The target is the nucleoside diphosphate kinase regulator from Burkholderiales.

Target sequence: MNHITNSFRVLNELDHVRIDRLLSRKGQAGDTLNELLDDADIVPPRQVPGDVVTMYTRVIVLDLADGAQRTLTLCYPEDADASAGFVSVLSPIGTALLGRRAGEETQWTTPTGAVQRLRIVELLFQPEASGDYTR

Starting nanobody (VHH), numbered sequentially along the chain: QVQLQESGGGLVQAGGSLRLSCKASGITLSRAVTTWYRQAPGKERELVALIDRNGNTLTVDSVKGRFTISRDNVQNTVYLEMNNLKPEDTAVYYCNAIAAATGNSYWGQGTQVTVSS

Predicted complex (target, then binder):
Amino acid sequence: MNHITNSFRVLNELDHVRIDRLLSRKGQAGDTLNELLDDADIVPPRQVPGDVVTMYTRVIVLDLADGAQRTLTLCYPEDADASAGFVSVLSPIGTALLGRRAGEETQWTTPTGAVQRLRIVELLFQPEASGDYTR
Amino acid sequence: QVQLQESGGGLVQAGGSLRLSCKASGITLSRAVTTWYRQAPGKERELVALIDRNGNTLTVDSVKGRFTISRDNVQNTVYLEMNNLKPEDTAVYYCNAIAAATGNSYWGQGTQVTVSS
Repeated sequence: MNHITNSFRVLNELDHVRIDRLLSRKGQAGDTLNELLDDADIVPPRQVPGDVVTMYTRVIVLDLADGAQRTLTLCYPEDADASAGFVSVLSPIGTALLGRRAGEETQWTTPTGAVQRLRIVELLFQPEASGDYTR
Repeated sequence: QVQLQESGGGLVQAGGSLRLSCKASGITLSRAVTTWYRQAPGKERELVALIDRNGNTLTVDSVKGRFTISRDNVQNTVYLEMNNLKPEDTAVYYCNAIAAATGNSYWGQGTQVTVSS
């Protein structure tokens, strides 16, 4: 059965390795994030485009249902903090953002079956664009 | 101190045009994401259009083709050009800016647009 994706994701090599290790430790099968990792374009950190949401990228997102904008930082689970806008890559929102580009829309399904849609408005900070290839 | 001041609202007949301005001080709009929202009486505030730091824009479907957002970096002003206005466009229009450096959000006081038949 083919995996259905809306667009290609781009990950730097470090993020791919670290996320893959994280998922292997959890032992989860059929995880959407595992499928994302299998399908993504993997590039060296110095070659990641400046408009790609990487780990520890800070981004403005637009909720397409109500027009609200939020500033989020994509992070590993140990740094998650909803009050500070730090969202885990393992969360539905974090998985929906990882490897997408500014200007793209993304979506995810809530446990109740509702589809949530976001637009990635603009990246405010990307570690790679700031010369940080080890974050 | 950041201030956003909207202007250009008023009363206009259906089919008419207005240009709204959002002039900023204390924040550089070329380093912000600037958004026009509107709120009709008894309704939730809704997105109209936004412009990012690179000049890319988003305009909602209900006004696509009629409204255009733009930015003048010299005047530090964002515009909303509104054409073929309809009574349902009647609302208070608000300018919002999110500063890229801080993520802080700032709002203007709003300007009334009233479209009569």

All structures here are predicted, and every binding outcome is computed from them rather than measured.

Once T to S at position 35 and L to T at position 50 are made in the binder, the predicted interaction is severely undermined. In the starting design, T35 hydrogen-bonds to target Q69 and L50 rests against target V121. The variant cannot be placed reliably on the target, and either mutation could be responsible. The starting design remains the incumbent.

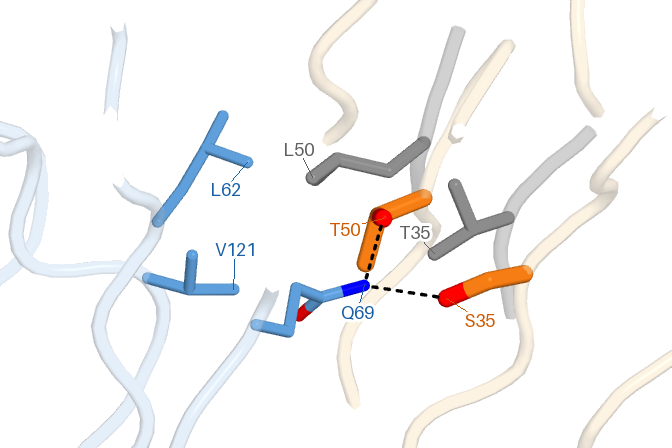
T to S at position 35 and L to T at position 50, with old side chains gray, new ones orange, and target L62, Q69 and V121 blue. Only one of the repeated predictions is pictured each time, with dashes for its possible hydrogen bonds; the text follows the consensus of the predictions, so the two can differ.

With I to V at position 98 introduced, predicted affinity falls sharply. The incumbent's I98, in CDR3, lies against target I60 and Q69, whereas the variant has no dependable binding mode. Valine is only one carbon smaller, which suggests that this contact needs the full reach of isoleucine.

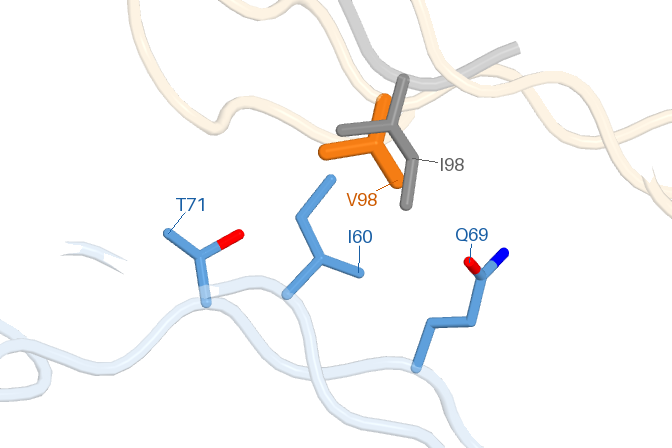
I to V at position 98, beside target I60, Q69 and T71.

There is reason to expect that L to G at position 50 makes binding much weaker. Glycine removes the CDR2 side chain that covers target V121, and no convincing complex emerges. Lost hydrophobic contact and a looser backbone are both plausible causes.

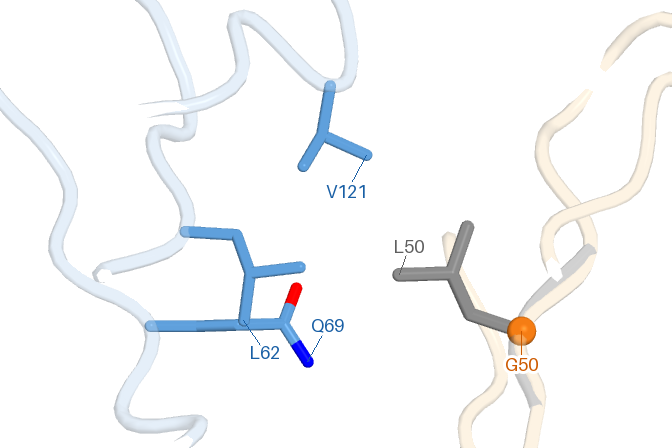
L to G at position 50, overlaid on the incumbent's pose near target L62, Q69 and V121.

Following L to D at position 58 and A to M at position 101, the modelled complex shows greatly impaired binding. Binder L58 lies along target R119, while binder A101 only grazes target R58. The variant's placement is uncertain. Aspartate might seem a natural partner for arginine, but it sacrifices a nonpolar contact; its effect cannot be separated from the methionine's.

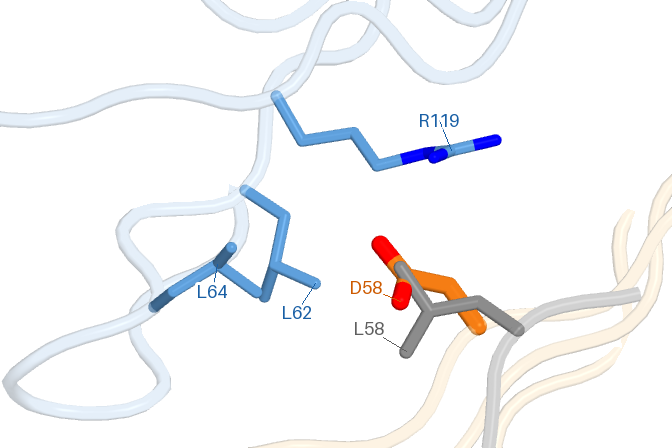
L to D at position 58, near target L62, L64 and R119.

If the binder takes on D to Q at position 52 and G to D at position 103, its engagement is predicted to be badly impaired. The incumbent's D52 sits against the similarly charged target E122, and its G103 brushes target R58 and T71. Any relief of repulsion at position 52 is apparently outweighed, and the variant finds no reliable orientation.

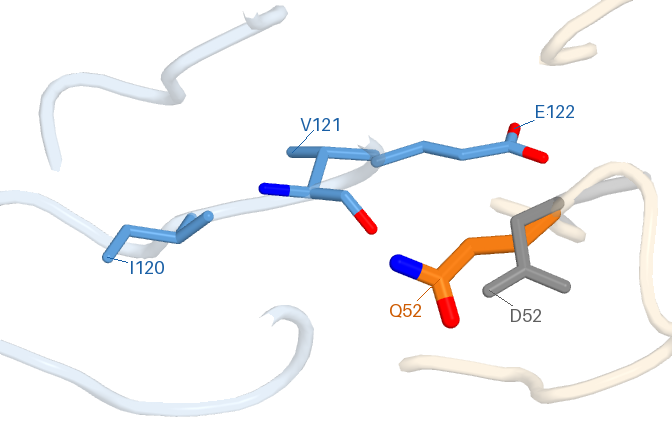
D to Q at position 52, overlaid on the incumbent's pose near target I120, V121 and E122.

Once D to T at position 52 and S to H at position 105 are made, the predicted interaction is strengthened. Binder T52 keeps the contact with target E122 without bringing two negative charges together. In CDR3, where S105 has no consistent partner, H105 leans on target Q69 and hydrogen-bonds to its backbone. Either change could account for the gain, and both pass into the new incumbent.

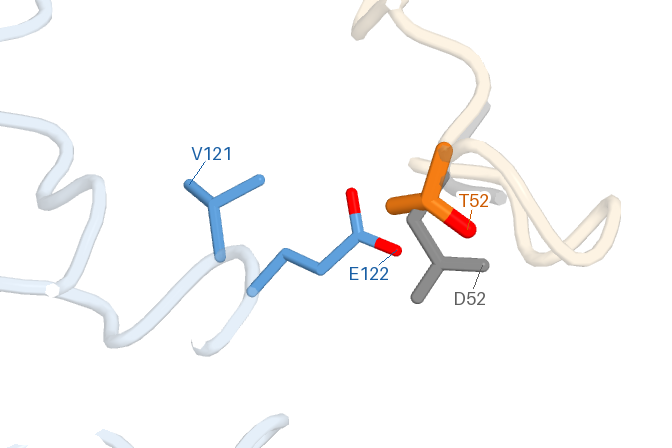
D to T at position 52, beside target V121 and E122.

With N to I at position 54 and A to V at position 100 introduced, computed affinity falls. Binder residue 54 skims target E122 before and after. V100 settles against target L124, which A100 hardly reaches, but binder V33 loses its contact with target E122. The added bulk may shift the binder, buying one contact at the expense of another.

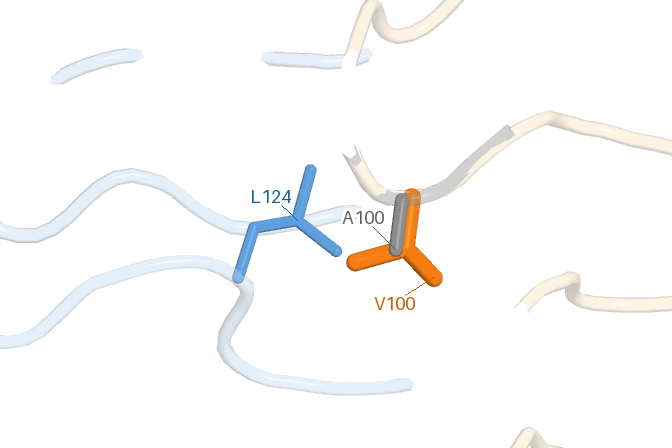
A to V at position 100, beside target L124.

There is reason to expect that L to W at position 50, together with A to L at position 100, makes binding far weaker. The incumbent's L50 meets target V121, and its A100 lightly touches target R58 and L124. Both replacements are larger, so crowding is plausible, although the variant yields no trustworthy structure in which to check.

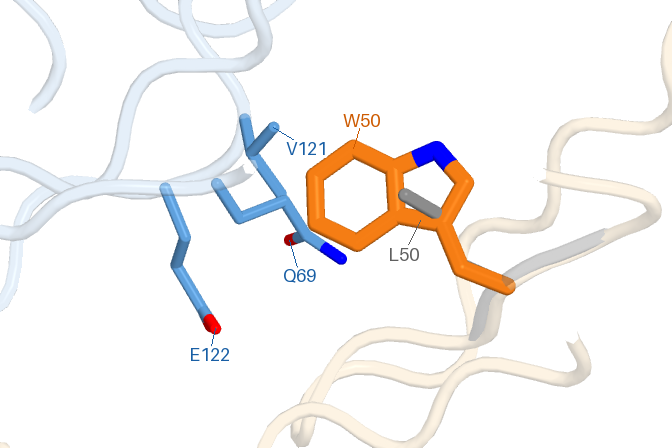
L to W at position 50, overlaid on the incumbent's pose near target Q69, V121 and E122.

Following G to L at position 103, the complex shows severely impaired binding in the prediction. The binder's glycine makes only glancing contact with target T71, yet the leucine variant cannot be docked with confidence. CDR3 may need glycine's small size or backbone freedom here.

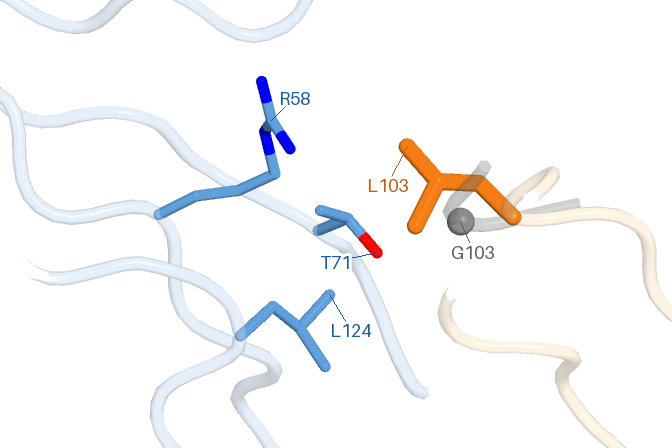
G to L at position 103, near target R58, T71 and L124.

If the binder takes on T to S at position 35 and L to K at position 58, its engagement is expected to suffer greatly. The mutations alter the residues that bond to target Q69 and lie along target R119, leaving the new arrangement unresolved. Serine lacks a methyl group that may orient the hydroxyl, and lysine may repel the arginine, but neither effect is isolated.

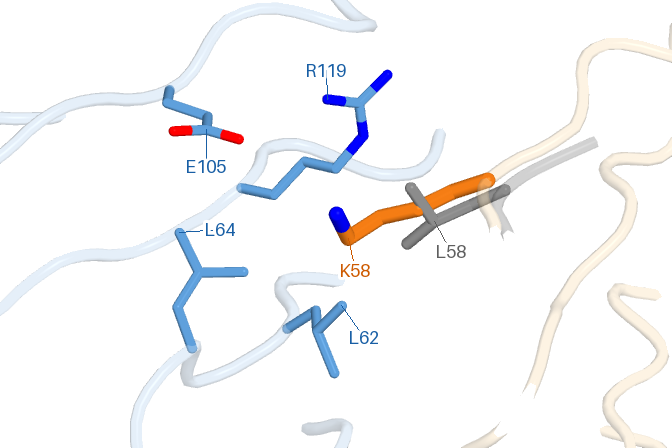
L to K at position 58, near target L62, L64, E105 and R119.

Once G to T at position 103 is made, the modelled interaction is heavily undermined. Threonine makes fuller contact with target T71 than glycine does, but binder H105 loses its hydrogen bond to the backbone of target Q69. As with leucine, a side chain here probably disturbs the loop around it.

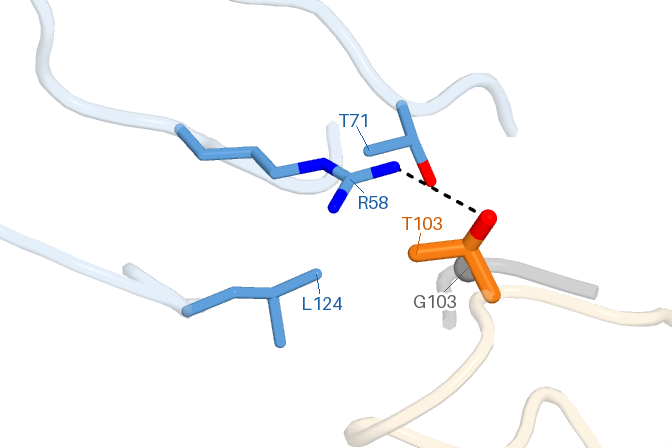
G to T at position 103, near target R58, T71 and L124.

With L to R at position 58 introduced, predicted affinity drops steeply. The binder's new arginine still lies against target R119, but now two positive charges are close together. Repulsion is a likely contributor. Since the variants carrying aspartate and lysine also fare poorly, the site may prefer an uncharged surface.

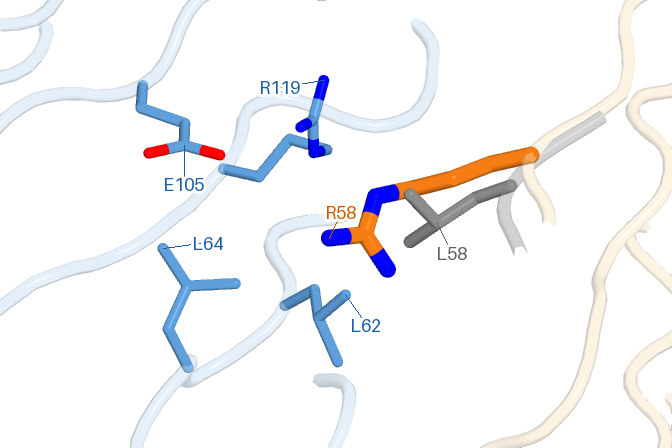
L to R at position 58, near target L62, L64, E105 and R119.

There is reason to expect that R to F at position 53 makes binding weaker. In CDR2, R53 forms a salt bridge and a backbone hydrogen bond with target E122, and also bonds to the backbone of target L123. Phenylalanine gives these up while resting on target E122 and L124, and binder V33 gains contact with target V121. The extra packing apparently does not repay the lost polar interactions.

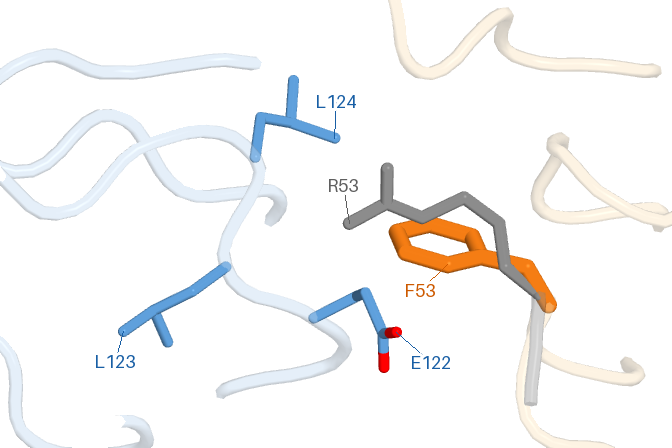
R to F at position 53, beside target E122, L123 and L124.

Following L to I at position 50, predicted binding is essentially unchanged. Leucine's firm contact with target V121 gives way to light touches on target L62, Q69 and V121. A medium-sized aliphatic side chain seems sufficient here, and the incumbent keeps L50.

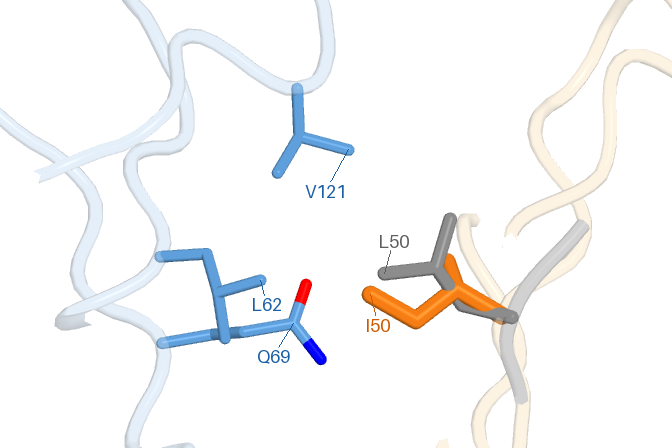
L to I at position 50, near target L62, Q69 and V121.

If the binder takes on L to Y at position 58, its engagement is predicted to be enhanced. Tyrosine preserves the contact with target R119 and extends to target L62, while binder V33 picks up target V121. A broad, neutral ring plausibly suits both the arginine and the leucine. This variant becomes the incumbent.

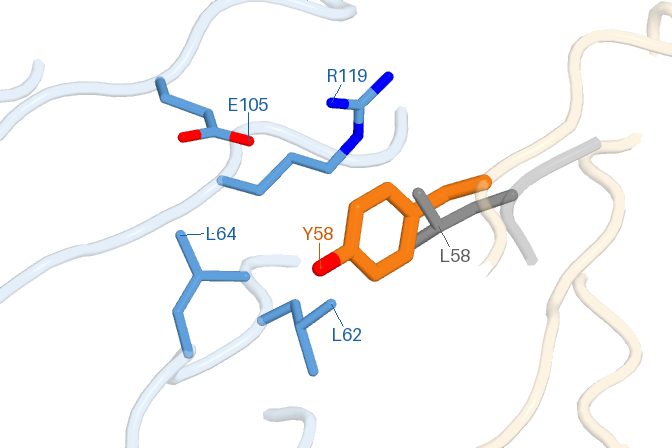
L to Y at position 58, near target L62, L64, E105 and R119.

Once N to L at position 54 and N to D at position 104 are made, the computed interaction is strengthened. Where N54 scarcely meets target E122, L54 forms a backbone hydrogen bond to it, and binder T52 gains a hydrogen bond to the same glutamate. Binder residue 104 has no lasting target contact in either form. A better-seated CDR2 is a reasonable inference, though D104 could help indirectly. Both mutations are carried forward.

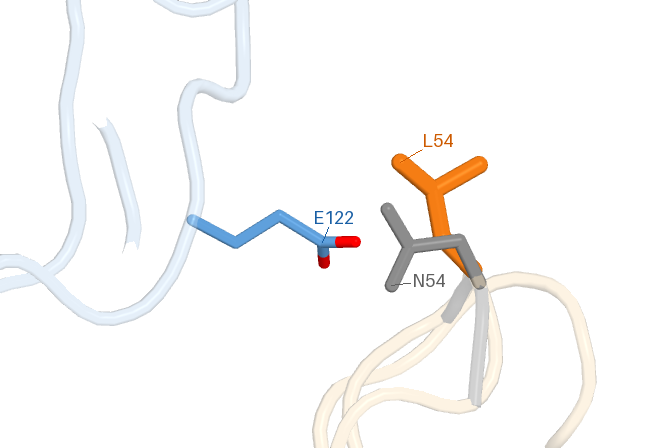
N to L at position 54, beside target E122.

With G to K at position 103 and H to Y at position 105 introduced, predicted affinity falls far below the incumbent's. Binder G103 sits at the edge of target R58 and T71, and binder H105 rests on target Q69; the variant has no credible bound arrangement. The result agrees with the other replacements of G103, although tyrosine may add its own cost.

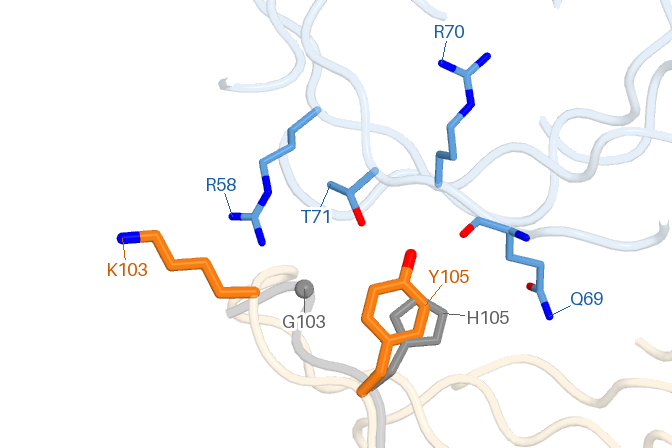
G to K at position 103 and H to Y at position 105, overlaid on the incumbent's pose near target R58, Q69, R70 and T71.

The best design overall combines D to T at position 52, N to L at position 54, L to Y at position 58, N to D at position 104 and S to H at position 105. It is predicted to bind far better than the starting nanobody, through a confidently modelled interface.

Final sequence: QVQLQESGGGLVQAGGSLRLSCKASGITLSRAVTTWYRQAPGKERELVALITRLGNTYTVDSVKGRFTISRDNVQNTVYLEMNNLKPEDTAVYYCNAIAAATGDHYWGQGTQVTVSS

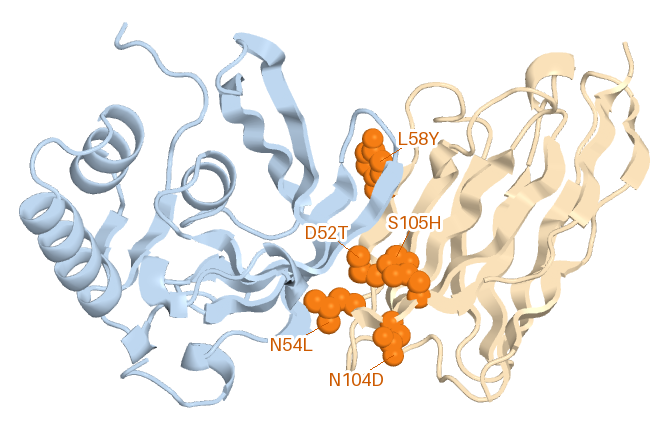
The whole final complex, with the target pale blue, the binder pale orange and the side chains that differ from the start as orange spheres.

Against this target, the predictions favor a binder whose CDR2 surrounds target E122 with hydrogen-bond donors and a complementary charge. That means arginine at position 53, a small neutral hydroxyl side chain at 52, and a backbone at 54 placed to bond. They also favor nonpolar cover for the target's strand residues I60, L62 and V121, supplied by binder V33, L47, leucine or isoleucine at 50, and isoleucine at 98. Tyrosine at binder position 58 spans target L62 and R119. Around target Q69, the preferred design keeps hydrogen bonds from T35 and Y37, with H105 alongside, while its small A100 makes a backbone hydrogen bond to target R58.

The predictions disfavor shortening binder I98, stripping the side chain from position 50, trading R53 for phenylalanine, placing charge at position 58 (most clearly arginine), and replacing G103. Serine at 35, tryptophan at 50 and larger residues at 100 also look unfavorable, although each appears only alongside another mutation.